# Editing a nanobody against a DUF434 domain-containing protein

The target is a DUF434 domain-containing protein from Thermococci.

Target sequence: MLIDAYRDLKYLLNRGYRKKYALEFVANHYRLTKGERYLLARCAFSDEWIDEVRRKLLRPEELGGRVLGIDGFNVLITLESLLEGRAILCEDGLVRDLKYQGRYRLNEGTERLIGDLARALAGLGVEKAVFFYGSAVPKSGEVKGLTEKALLREGVNSEVRLVKSPDFELKAFETVATADIGIISKVPHVFDLAAYVGRLAGWEAGDLFELLEKT

Starting nanobody sequence: QVQLVESGGSLVQPGGSLRLSCAASGRIFFLYTMGWFRQAPGKEREFVAAIDLGDGSTNYADSAKGRFTLSRDNTKNTVYLQMNSLKPDDTAVYYCAAQIGGFDSADPNDYSYWGQGTQVTVSS

Computed backbone of the complex, before any changes:
Amino acid sequence: MLIDAYRDLKYLLNRGYRKKYALEFVANHYRLTKGERYLLARCAFSDEWIDEVRRKLLRPEELGGRVLGIDGFNVLITLESLLEGRAILCEDGLVRDLKYQGRYRLNEGTERLIGDLARALAGLGVEKAVFFYGSAVPKSGEVKGLTEKALLREGVNSEVRLVKSPDFELKAFETVATADIGIISKVPHVFDLAAYVGRLAGWEAGDLFELLEKT
Amino acid sequence: QVQLVESGGSLVQPGGSLRLSCAASGRIFFLYTMGWFRQAPGKEREFVAAIDLGDGSTNYADSAKGRFTLSRDNTKNTVYLQMNSLKPDDTAVYYCAAQIGGFDSADPNDYSYWGQGTQVTVSS
Repeated sequence: MLIDAYRDLKYLLNRGYRKKYALEFVANHYRLTKGERYLLARCAFSDEWIDEVRRKLLRPEELGGRVLGIDGFNVLITLESLLEGRAILCEDGLVRDLKYQGRYRLNEGTERLIGDLARALAGLGVEKAVFFYGSAVPKSGEVKGLTEKALLREGVNSEVRLVKSPDFELKAFETVATADIGIISKVPHVFDLAAYVGRLAGWEAGDLFELLEKT
Repeated sequence: QVQLVESGGSLVQPGGSLRLSCAASGRIFFLYTMGWFRQAPGKEREFVAAIDLGDGSTNYADSAKGRFTLSRDNTKNTVYLQMNSLKPDDTAVYYCAAQIGGFDSADPNDYSYWGQGTQVTVSS
């Protein structure tokens, strides 16, 4: 059962077992589907990690005067998932998509989502917004251009960069907008920009435990 | 909390048509693929067709191509399987199923939610 698998996984994580191995054992025992395994991998965490993220997460009113590094495609794919009603609030308090192997793809709705981001950033009062888009993502130059245009329109002091590794660049920032656990572990402050924009738009994430109790 | 309810199964003559429907209810925000499988007596459950709930793209088993059409109505959270040119070999219990995430649409082991099934019988 999925809820039982979650409970066993949580117990093991809180005992210091590495998630990769604990999840493999639990998923095989309960014969979880690939989707169920992916859900737990993405959204279930040790209590220690949950506490770490809680200490790092900033409220919107705490962003004034800060330089914000933005994990561009990570934020866009999460925001798109919120619009579609397919994002989930994970155990560590961050909203994430559940798209297996999904990459953000430029589409008819991209300019709107970027507009929503720019308006939200203007309202937050950041000193500077620095977007990083991975250069290997198809049409990333077009996404950069759309982002620059929207930020200029809203009067947000900003820089938008195409880079080989957004992860590498973002680790140098004090405050980062991302849901990527590898980046979160390396920076002192995190802001869930996609979730904030979604709240302003009236888009809600689903709750993890509603899904876990599917029986 | 996710329920899938099939309907439309019936007795039909060879060459006839049927439309099956599957209504999804409950907390469905995490469903990325809905599909149809079928199982004849003494046989393994086999893939029939699946649809991506995001972009509407479809995938059909070879036995279904050209005869079956899968469509959806997002306003009712319902998918439809239109089955034409039915043959006795199509006789089976037809199951609606749904996936968390977008994994292999043809592998029944990747589907987390299943309906109760609806009987389709094609006989002369």

All structures and outcomes described here are computed predictions, and none has been measured in an experiment.

## 1. I100F/F103Y

I100F/F103Y greatly underperforms in silico against the reference, meaning the best design so far, which here is the starting nanobody. In the binder's CDR3 loop, I100 rests against target G35 and E36, while F103 lies against target K34, G35, Y38 and Y100. The edited binder cannot be placed reliably, so its contacts are unknown. The added ring or hydroxyl may fit poorly against this target helix.

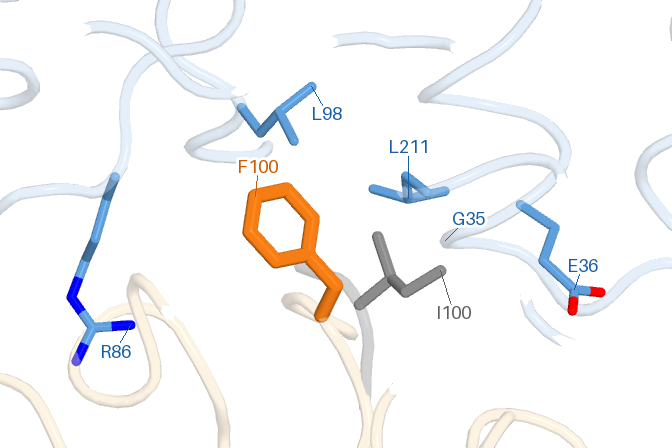
I100F is overlaid on the reference pose near target G35, E36 and L98, with the old side chain gray, the new one orange and target residues blue. Here and below, any dashes link polar atoms that lie close in one sampled model; the description keeps to bonds found in a majority of the models.

## 2. N109T/S112Y

N109T/S112Y also underperforms by a wide margin. In the reference, CDR3 residue N109 only grazes target T33, whereas binder S112 hydrogen-bonds to target T33 and E36. No dependable pose emerges after the edits. Tyrosine keeps a hydroxyl but holds it much farther from the backbone, so it probably cannot reproduce serine's close approach.

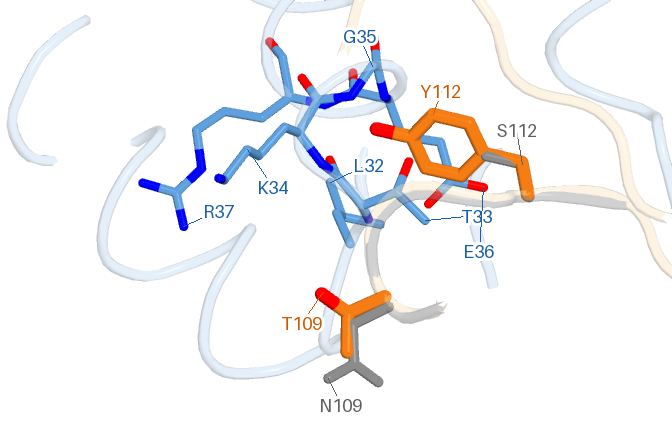
S112Y and N109T are overlaid on the reference pose beside target T33, K34 and E36.

## 3. I100T/G101V

With I100T/G101V, the design heavily underperforms the reference. Threonine puts a smaller, polar group where binder I100 meets target G35 and E36. Valine adds a branched side chain where binder G101 brushes target L98. Poorer packing or a stiffer CDR3 could be responsible, but the new arrangement is too uncertain to tell.

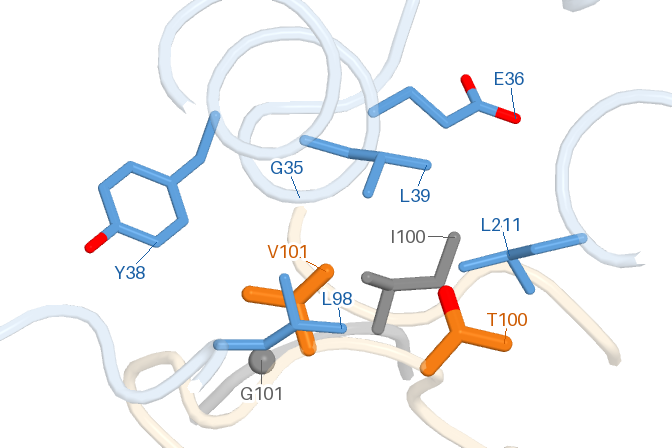
I100T and G101V are shown with target G35, E36 and L98.

## 4. Y32S/G101L/Y111I

Y32S/G101L/Y111I underperforms severely in silico. Binder Y32, in CDR1, normally lies against target R86, L98 and K99 and hydrogen-bonds to the R86 backbone. Binder G101 and Y111 make only glancing contact, with target L98 and T33 respectively. Serine lacks tyrosine's reach and broad surface, making Y32S a plausible cause, although the edits are not separated and the design has no trustworthy pose.

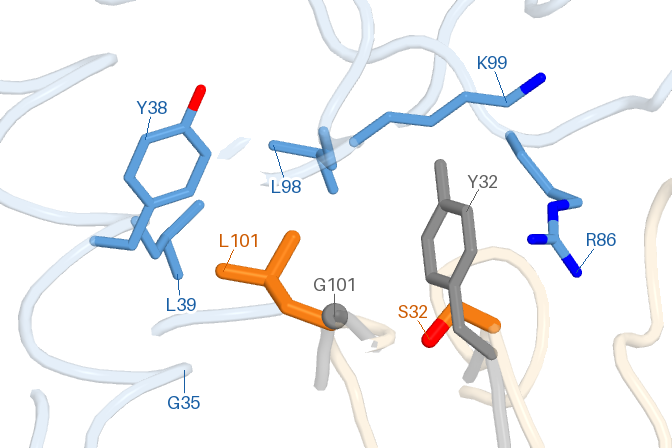
Y32S and G101L appear near target R86, L98 and K99.

## 5. R27Y/Y111T

The pair R27Y/Y111T greatly underperforms the reference. CDR1 residue R27 sits against target E210, and tyrosine removes a positive charge near that acid. Binder Y111 scarcely reaches target T33, though its ring might support the shape of CDR3. These modest contacts do not readily explain why the model can no longer settle on a placement.

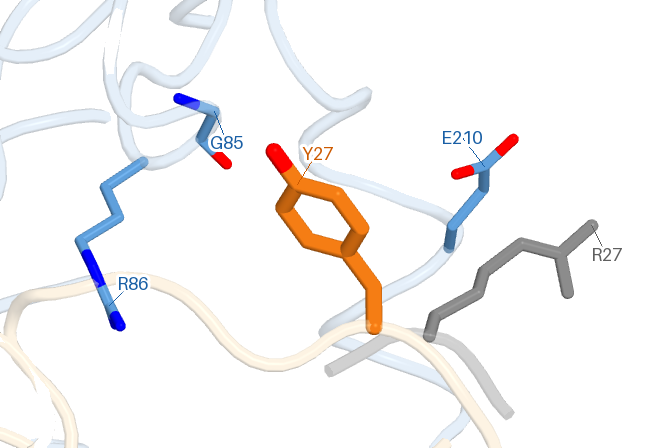
R27Y is overlaid on the reference pose with target G85, R86 and E210.

## 6. R27S/Y32L/D110Y

R27S/Y32L/D110Y underperforms the reference in silico. The binder shifts, and its S27 touches target K214 where R27 touched E210. Binder L32 stays against target R86 and bonds to it through its own backbone, but gives up tyrosine's packing with target L98 and K99. Binder Y110 lies against target K34 and G35, without aspartate's salt bridge to K34.

Elsewhere, binder D52 gains a salt bridge to target R86, and binder G102 a backbone hydrogen bond with target L98. However, binder D55 approaches the like-charged target E84, and binder F29, L31 and I100 lose interactions with target I88, R86 and G35 respectively. The costs appear to outweigh the gains.

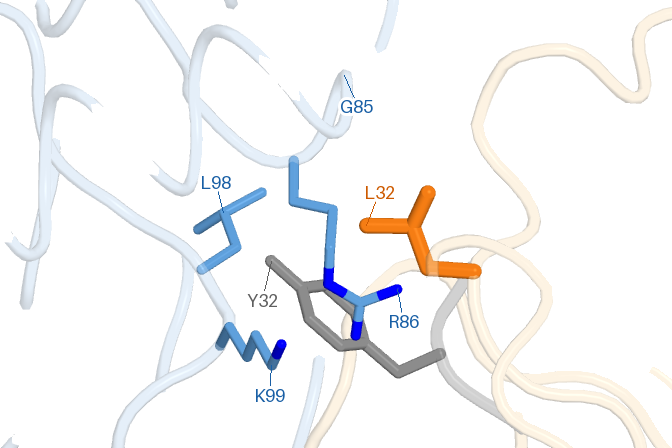
Y32L is shown among target G85, R86, L98 and K99.

## 7. Y32D/G102W

Y32D/G102W underperforms by a large margin. Aspartate at binder position 32 might seem suited to target R86 and K99, but those long side chains also offer hydrocarbon surface, which a ring can cover and a short acid cannot. Tryptophan meanwhile adds great bulk where binder G102 skims target Y100. With no reliable pose, either explanation remains an inference.

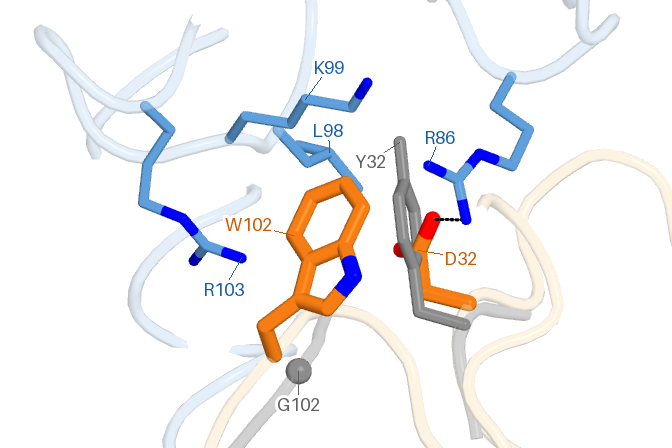
Y32D and G102W are drawn with target R86, L98, K99 and R103.

## 8. F29N/Y32R

The F29N/Y32R design strongly underperforms in silico. Binder F29 occupies a largely nonpolar patch formed by target I88, G206 and L211, an unlikely home for asparagine. Arginine at binder position 32 would bring positive charge toward target R86 and K99. Both changes strip a contacting ring from CDR1, and the resulting complex is poorly defined.

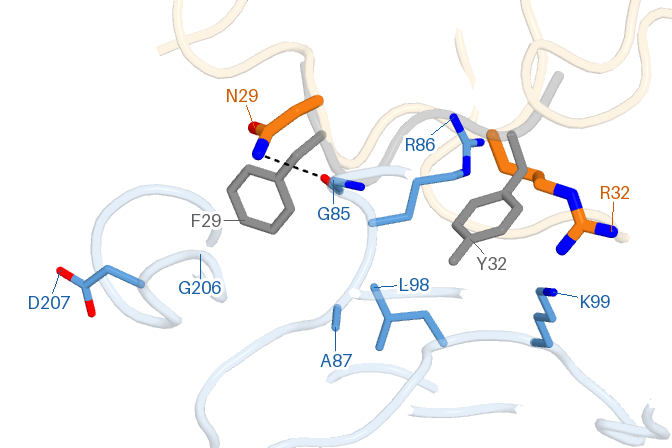
F29N and Y32R appear with target R86, L98, K99 and G206.

## 9. L31F/D110L

Combining L31F/D110L gives a design that greatly underperforms the reference. Binder L31 hydrogen-bonds to target R86 through its backbone, which phenylalanine could also do unless its ring displaces the loop. Leucine at binder position 110 cannot form the salt bridge to target K34. That is the clearer chemical loss, but no credible pose is available to confirm its role.

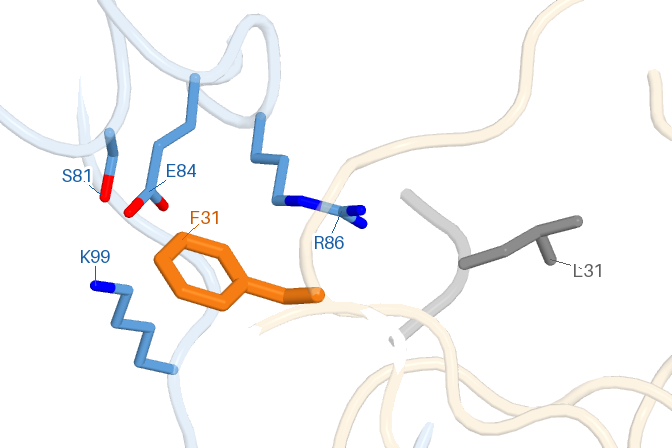
L31F is overlaid on the reference pose near target S81, E84, R86 and K99.

## 10. G54D/F103L

G54D/F103L underperforms heavily, so the starting nanobody remains the reference. Binder G54, in CDR2, makes only marginal contact with target R86, and aspartate adds charge while restricting the backbone. Leucine at binder position 103 stays hydrophobic but lacks the flat ring that meets target Y38 and Y100. Shape may matter there, although the binder's new placement is unresolved.

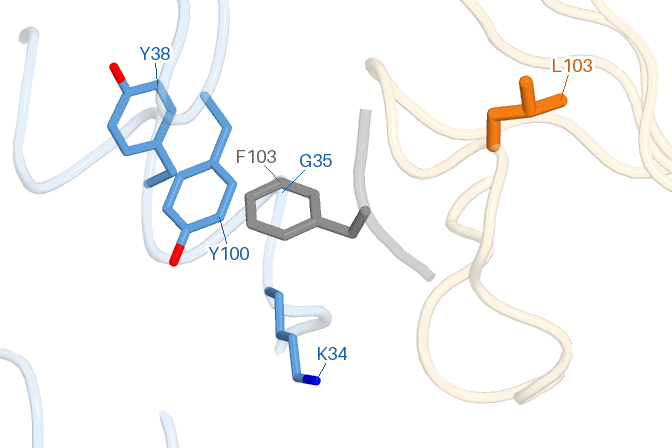
F103L is overlaid on the reference pose beside target K34, G35, Y38 and Y100.

## 11. I28T/F29Y/G54Q

I28T/F29Y/G54Q outperforms the reference in silico and takes its place. Binder Y29 keeps a ring against target I88 and G206, trades contact with target L211 for D207, and hydrogen-bonds to the D207 backbone. Binder Q54 forms a hydrogen bond to target S81, while binder T28 only brushes target R86.

Nearby, binder D52 gains a salt bridge to target K99, and binder Y32 and L53 add packing with target D97 and R86 respectively. Binder Y113 loses touch with target K214. Adding polar contacts while preserving the ring probably helps, but no edit can be credited alone. All three are carried forward.

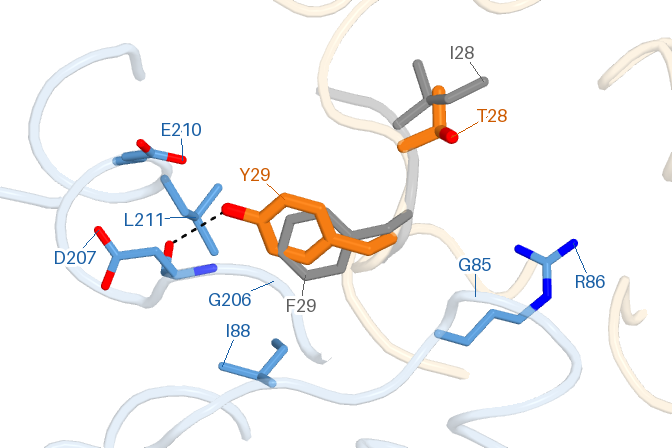
F29Y and I28T are shown with target R86, I88, G206 and D207.

## 12. Y29K/F103W/N109F

Against the new reference, Y29K/F103W/N109F underperforms severely. A flexible, charged lysine replaces the binder ring lying on target I88, G206 and D207. Tryptophan enlarges the binder side chain beside target Y38 and Y100, and phenylalanine adds bulk near target T33. Lost packing or crowding could explain why no convincing pose is found.

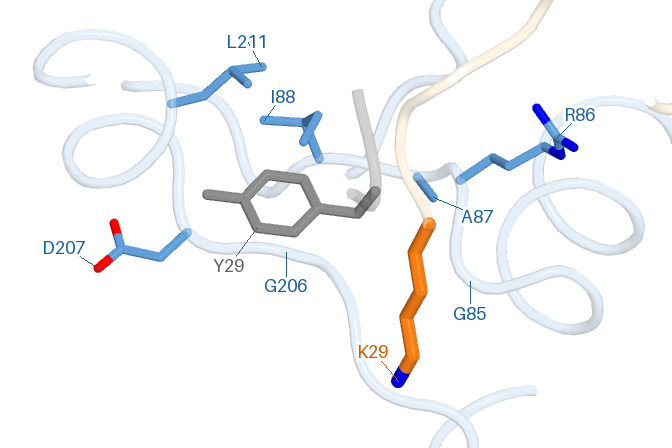
Y29K is drawn near target I88, G206, D207 and L211.

## 13. Y29D/Y32K

Y29D/Y32K likewise underperforms by a wide margin. In this reference, binder Y32 hydrogen-bonds to the backbones of target R86 and L98 and packs against both, along with target D97 and K99. Binder Y29 covers target I88 and G206. The edited design cannot be positioned with confidence, consistent with charged side chains being poor substitutes for these rings.

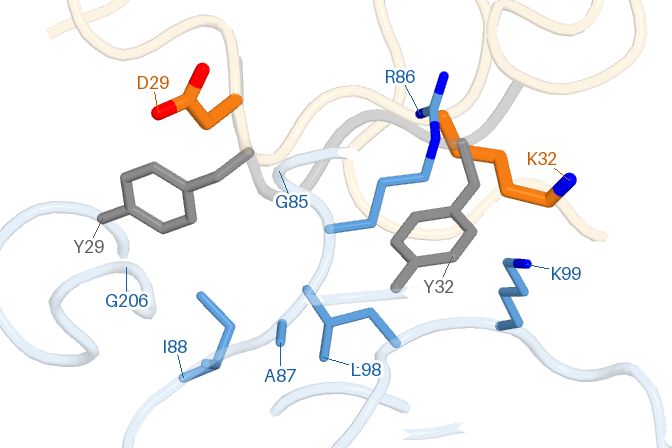
Y29D and Y32K appear among target R86, I88, L98, K99 and G206.

## 14. I100P/F103W/S112F

With I100P/F103W/S112F, the design greatly underperforms in silico. Proline constrains the backbone where binder I100 meets target G35, E36 and L39. Tryptophan may overfill the site of binder F103, and phenylalanine removes the hydroxyl that links binder S112 to target E36. All three edits face the same target helix, and the uncertain pose leaves their contributions unresolved.

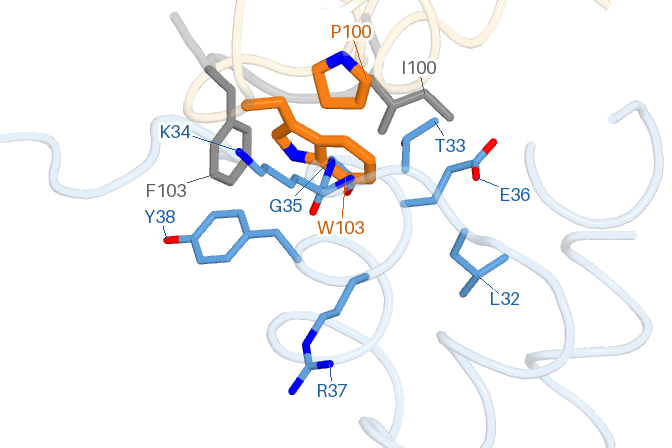
F103W and I100P are overlaid on the reference pose along target K34, G35, E36 and Y38.

## 15. F30G/I100L

The F30G/I100L design outperforms the reference, and both edits are carried forward. Binder position 30 gives up packing with target L211 and gains a backbone-to-backbone hydrogen bond with target R86, perhaps because glycine lets CDR1 bend more freely. Binder L100 keeps contact with target G35 and E36 and reaches target L98 in place of L39, offering similar hydrophobic bulk with different branching.

The binder's tyrosines adjust too. Y29 picks up target A205 but loses its bond to target D207. Y32 gains a hydrogen bond to target S81 while losing its bond to the target R86 backbone and its packing with target D97. Either edit could drive the improvement.

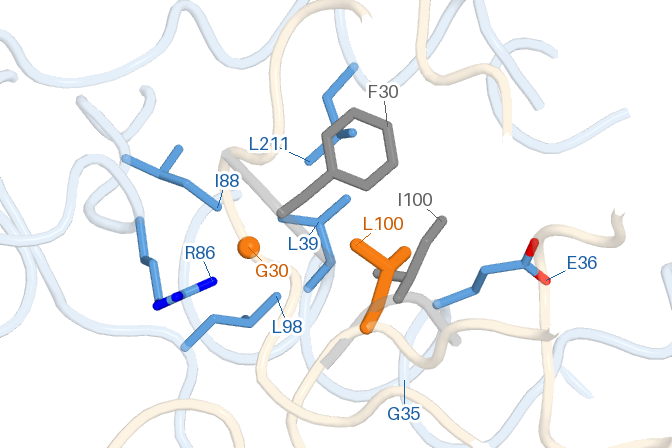
I100L and F30G are shown with target G35, E36, R86, L98 and L211.

## 16. L31I/G102D

L31I/G102D outperforms in silico and becomes the reference. Binder I31 preserves the hydrogen bond from its backbone to target R86. Where glycine hardly touched the target, binder D102 now nestles against target K99, Y100 and Q101. It forms a salt bridge with K99, hydrogen-bonds to the Y100 and Q101 backbones, and also bonds to Q101 through its own backbone.

A compact carboxylate suits a loop that offers a lysine and backbone NH groups, so G102D is the likelier contributor, although it is not tested alone. Elsewhere, binder Y29 gains contact with target L211, and binder R27 loses its packing and salt bridge with target E210.

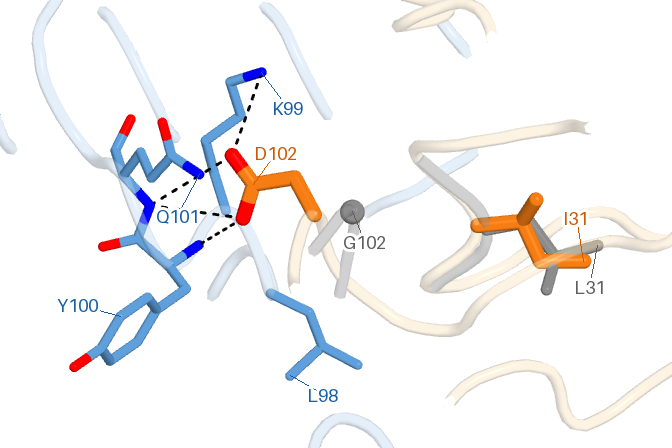
G102D and L31I are drawn with target L98, K99, Y100 and Q101.

## 17. Y29G/Q54G

Y29G/Q54G underperforms this reference by a large margin. Binder Y29 spreads across target G85, R86, A205, G206 and L211, a surface that glycine merely skims. Binder Q54 by now hydrogen-bonds to and rests against target E84, and glycine forfeits both interactions.

The losses extend to binder Y32's bond with target S81, binder D52's salt bridge with target K99 and binder L53's packing with target R86. New contacts from binder Q1 to target T215 and binder R27 to target E210 apparently do not compensate.

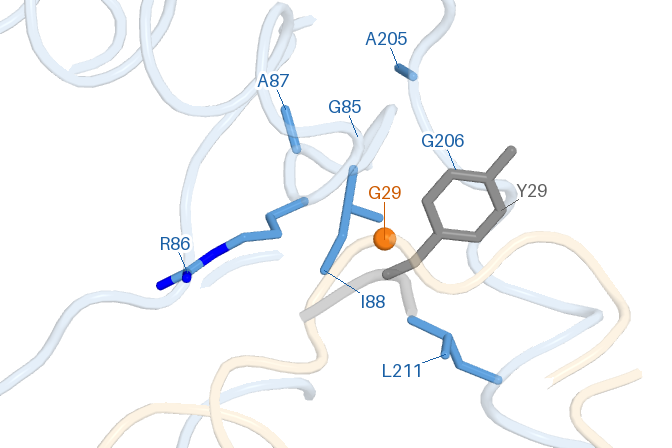
Y29G appears beside target G85, R86, A205, G206 and L211.

## 18. Q54G/A106S/D110N

Q54G/A106S/D110N underperforms in silico, leaving the reference unchanged. Binder position 54 again loses its hold on target E84, while position 106 has no consistent target contact before or after. Binder D110 engages target K34 through packing, a salt bridge and a bond to its backbone, yet the similarly sized N110 only grazes target T33 and K34. This suggests that the charge matters. Binder D52 and D102 also lose their salt bridges to target K99.

Design 17 shares Q54G and falls further, which hints that removing the Y29 ring carries a cost of its own.

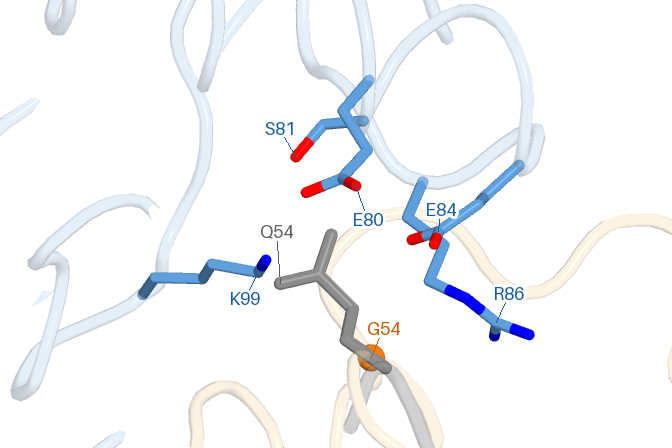
Q54G is shown near target S81, E84, R86 and K99.

## What the predictions favor

The best design overall is design 16, which carries I28T/F29Y/F30G/L31I/G54Q/I100L/G102D. It greatly outperforms the starting nanobody in silico, and its interface is predicted with confidence.

Final sequence: QVQLVESGGSLVQPGGSLRLSCAASGRTYGIYTMGWFRQAPGKEREFVAAIDLQDGSTNYADSAKGRFTLSRDNTKNTVYLQMNSLKPDDTAVYYCAAQLGDFDSADPNDYSYWGQGTQVTVSS

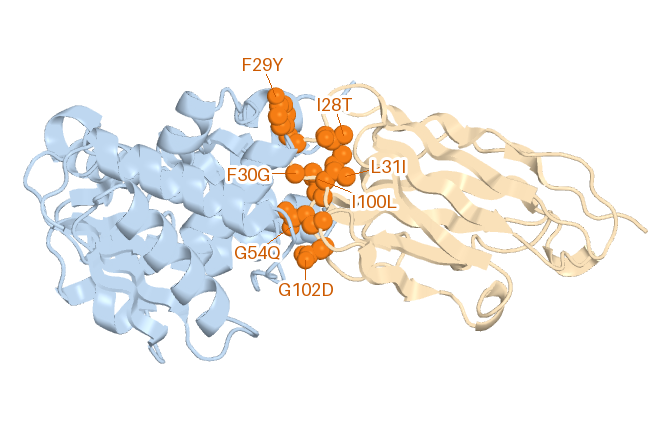
The whole final complex shows the target in pale blue and the binder in pale orange, with side chains that differ from the start as orange spheres.

In CDR1, the predictions favor aromatic rings at binder positions 29 and 32, with Y29 over target G206 and L211 and Y32 against target R86, L98 and K99. Between them, a flexible G30 and an aliphatic I31 offer their backbones to target R86. In CDR2 they favor polar partners: binder Q54 for target E84, and the acidic D52 and D55 for target K99 and R105.

In CDR3, the preferred pattern is an aliphatic side chain at 100 against target G35 and E36, aspartate at 102 facing the target's K99 loop, and phenylalanine at 103 beside target Y38 and Y100. Binder D110 supplies a negative charge for target K34, and the small S112 a hydroxyl for target T33 and E36.

The predictions disfavor designs that remove the ring at binder position 29 or 32, neutralize D110, replace F103, enlarge G101 or put bulky aromatics at 100, 102 or 112. Because every design combines edits, these preferences are inferred from recurring patterns and modelled contacts. Together they favor preserving the packing side chains while adding polar groups within reach of a complementary charge or exposed target backbone.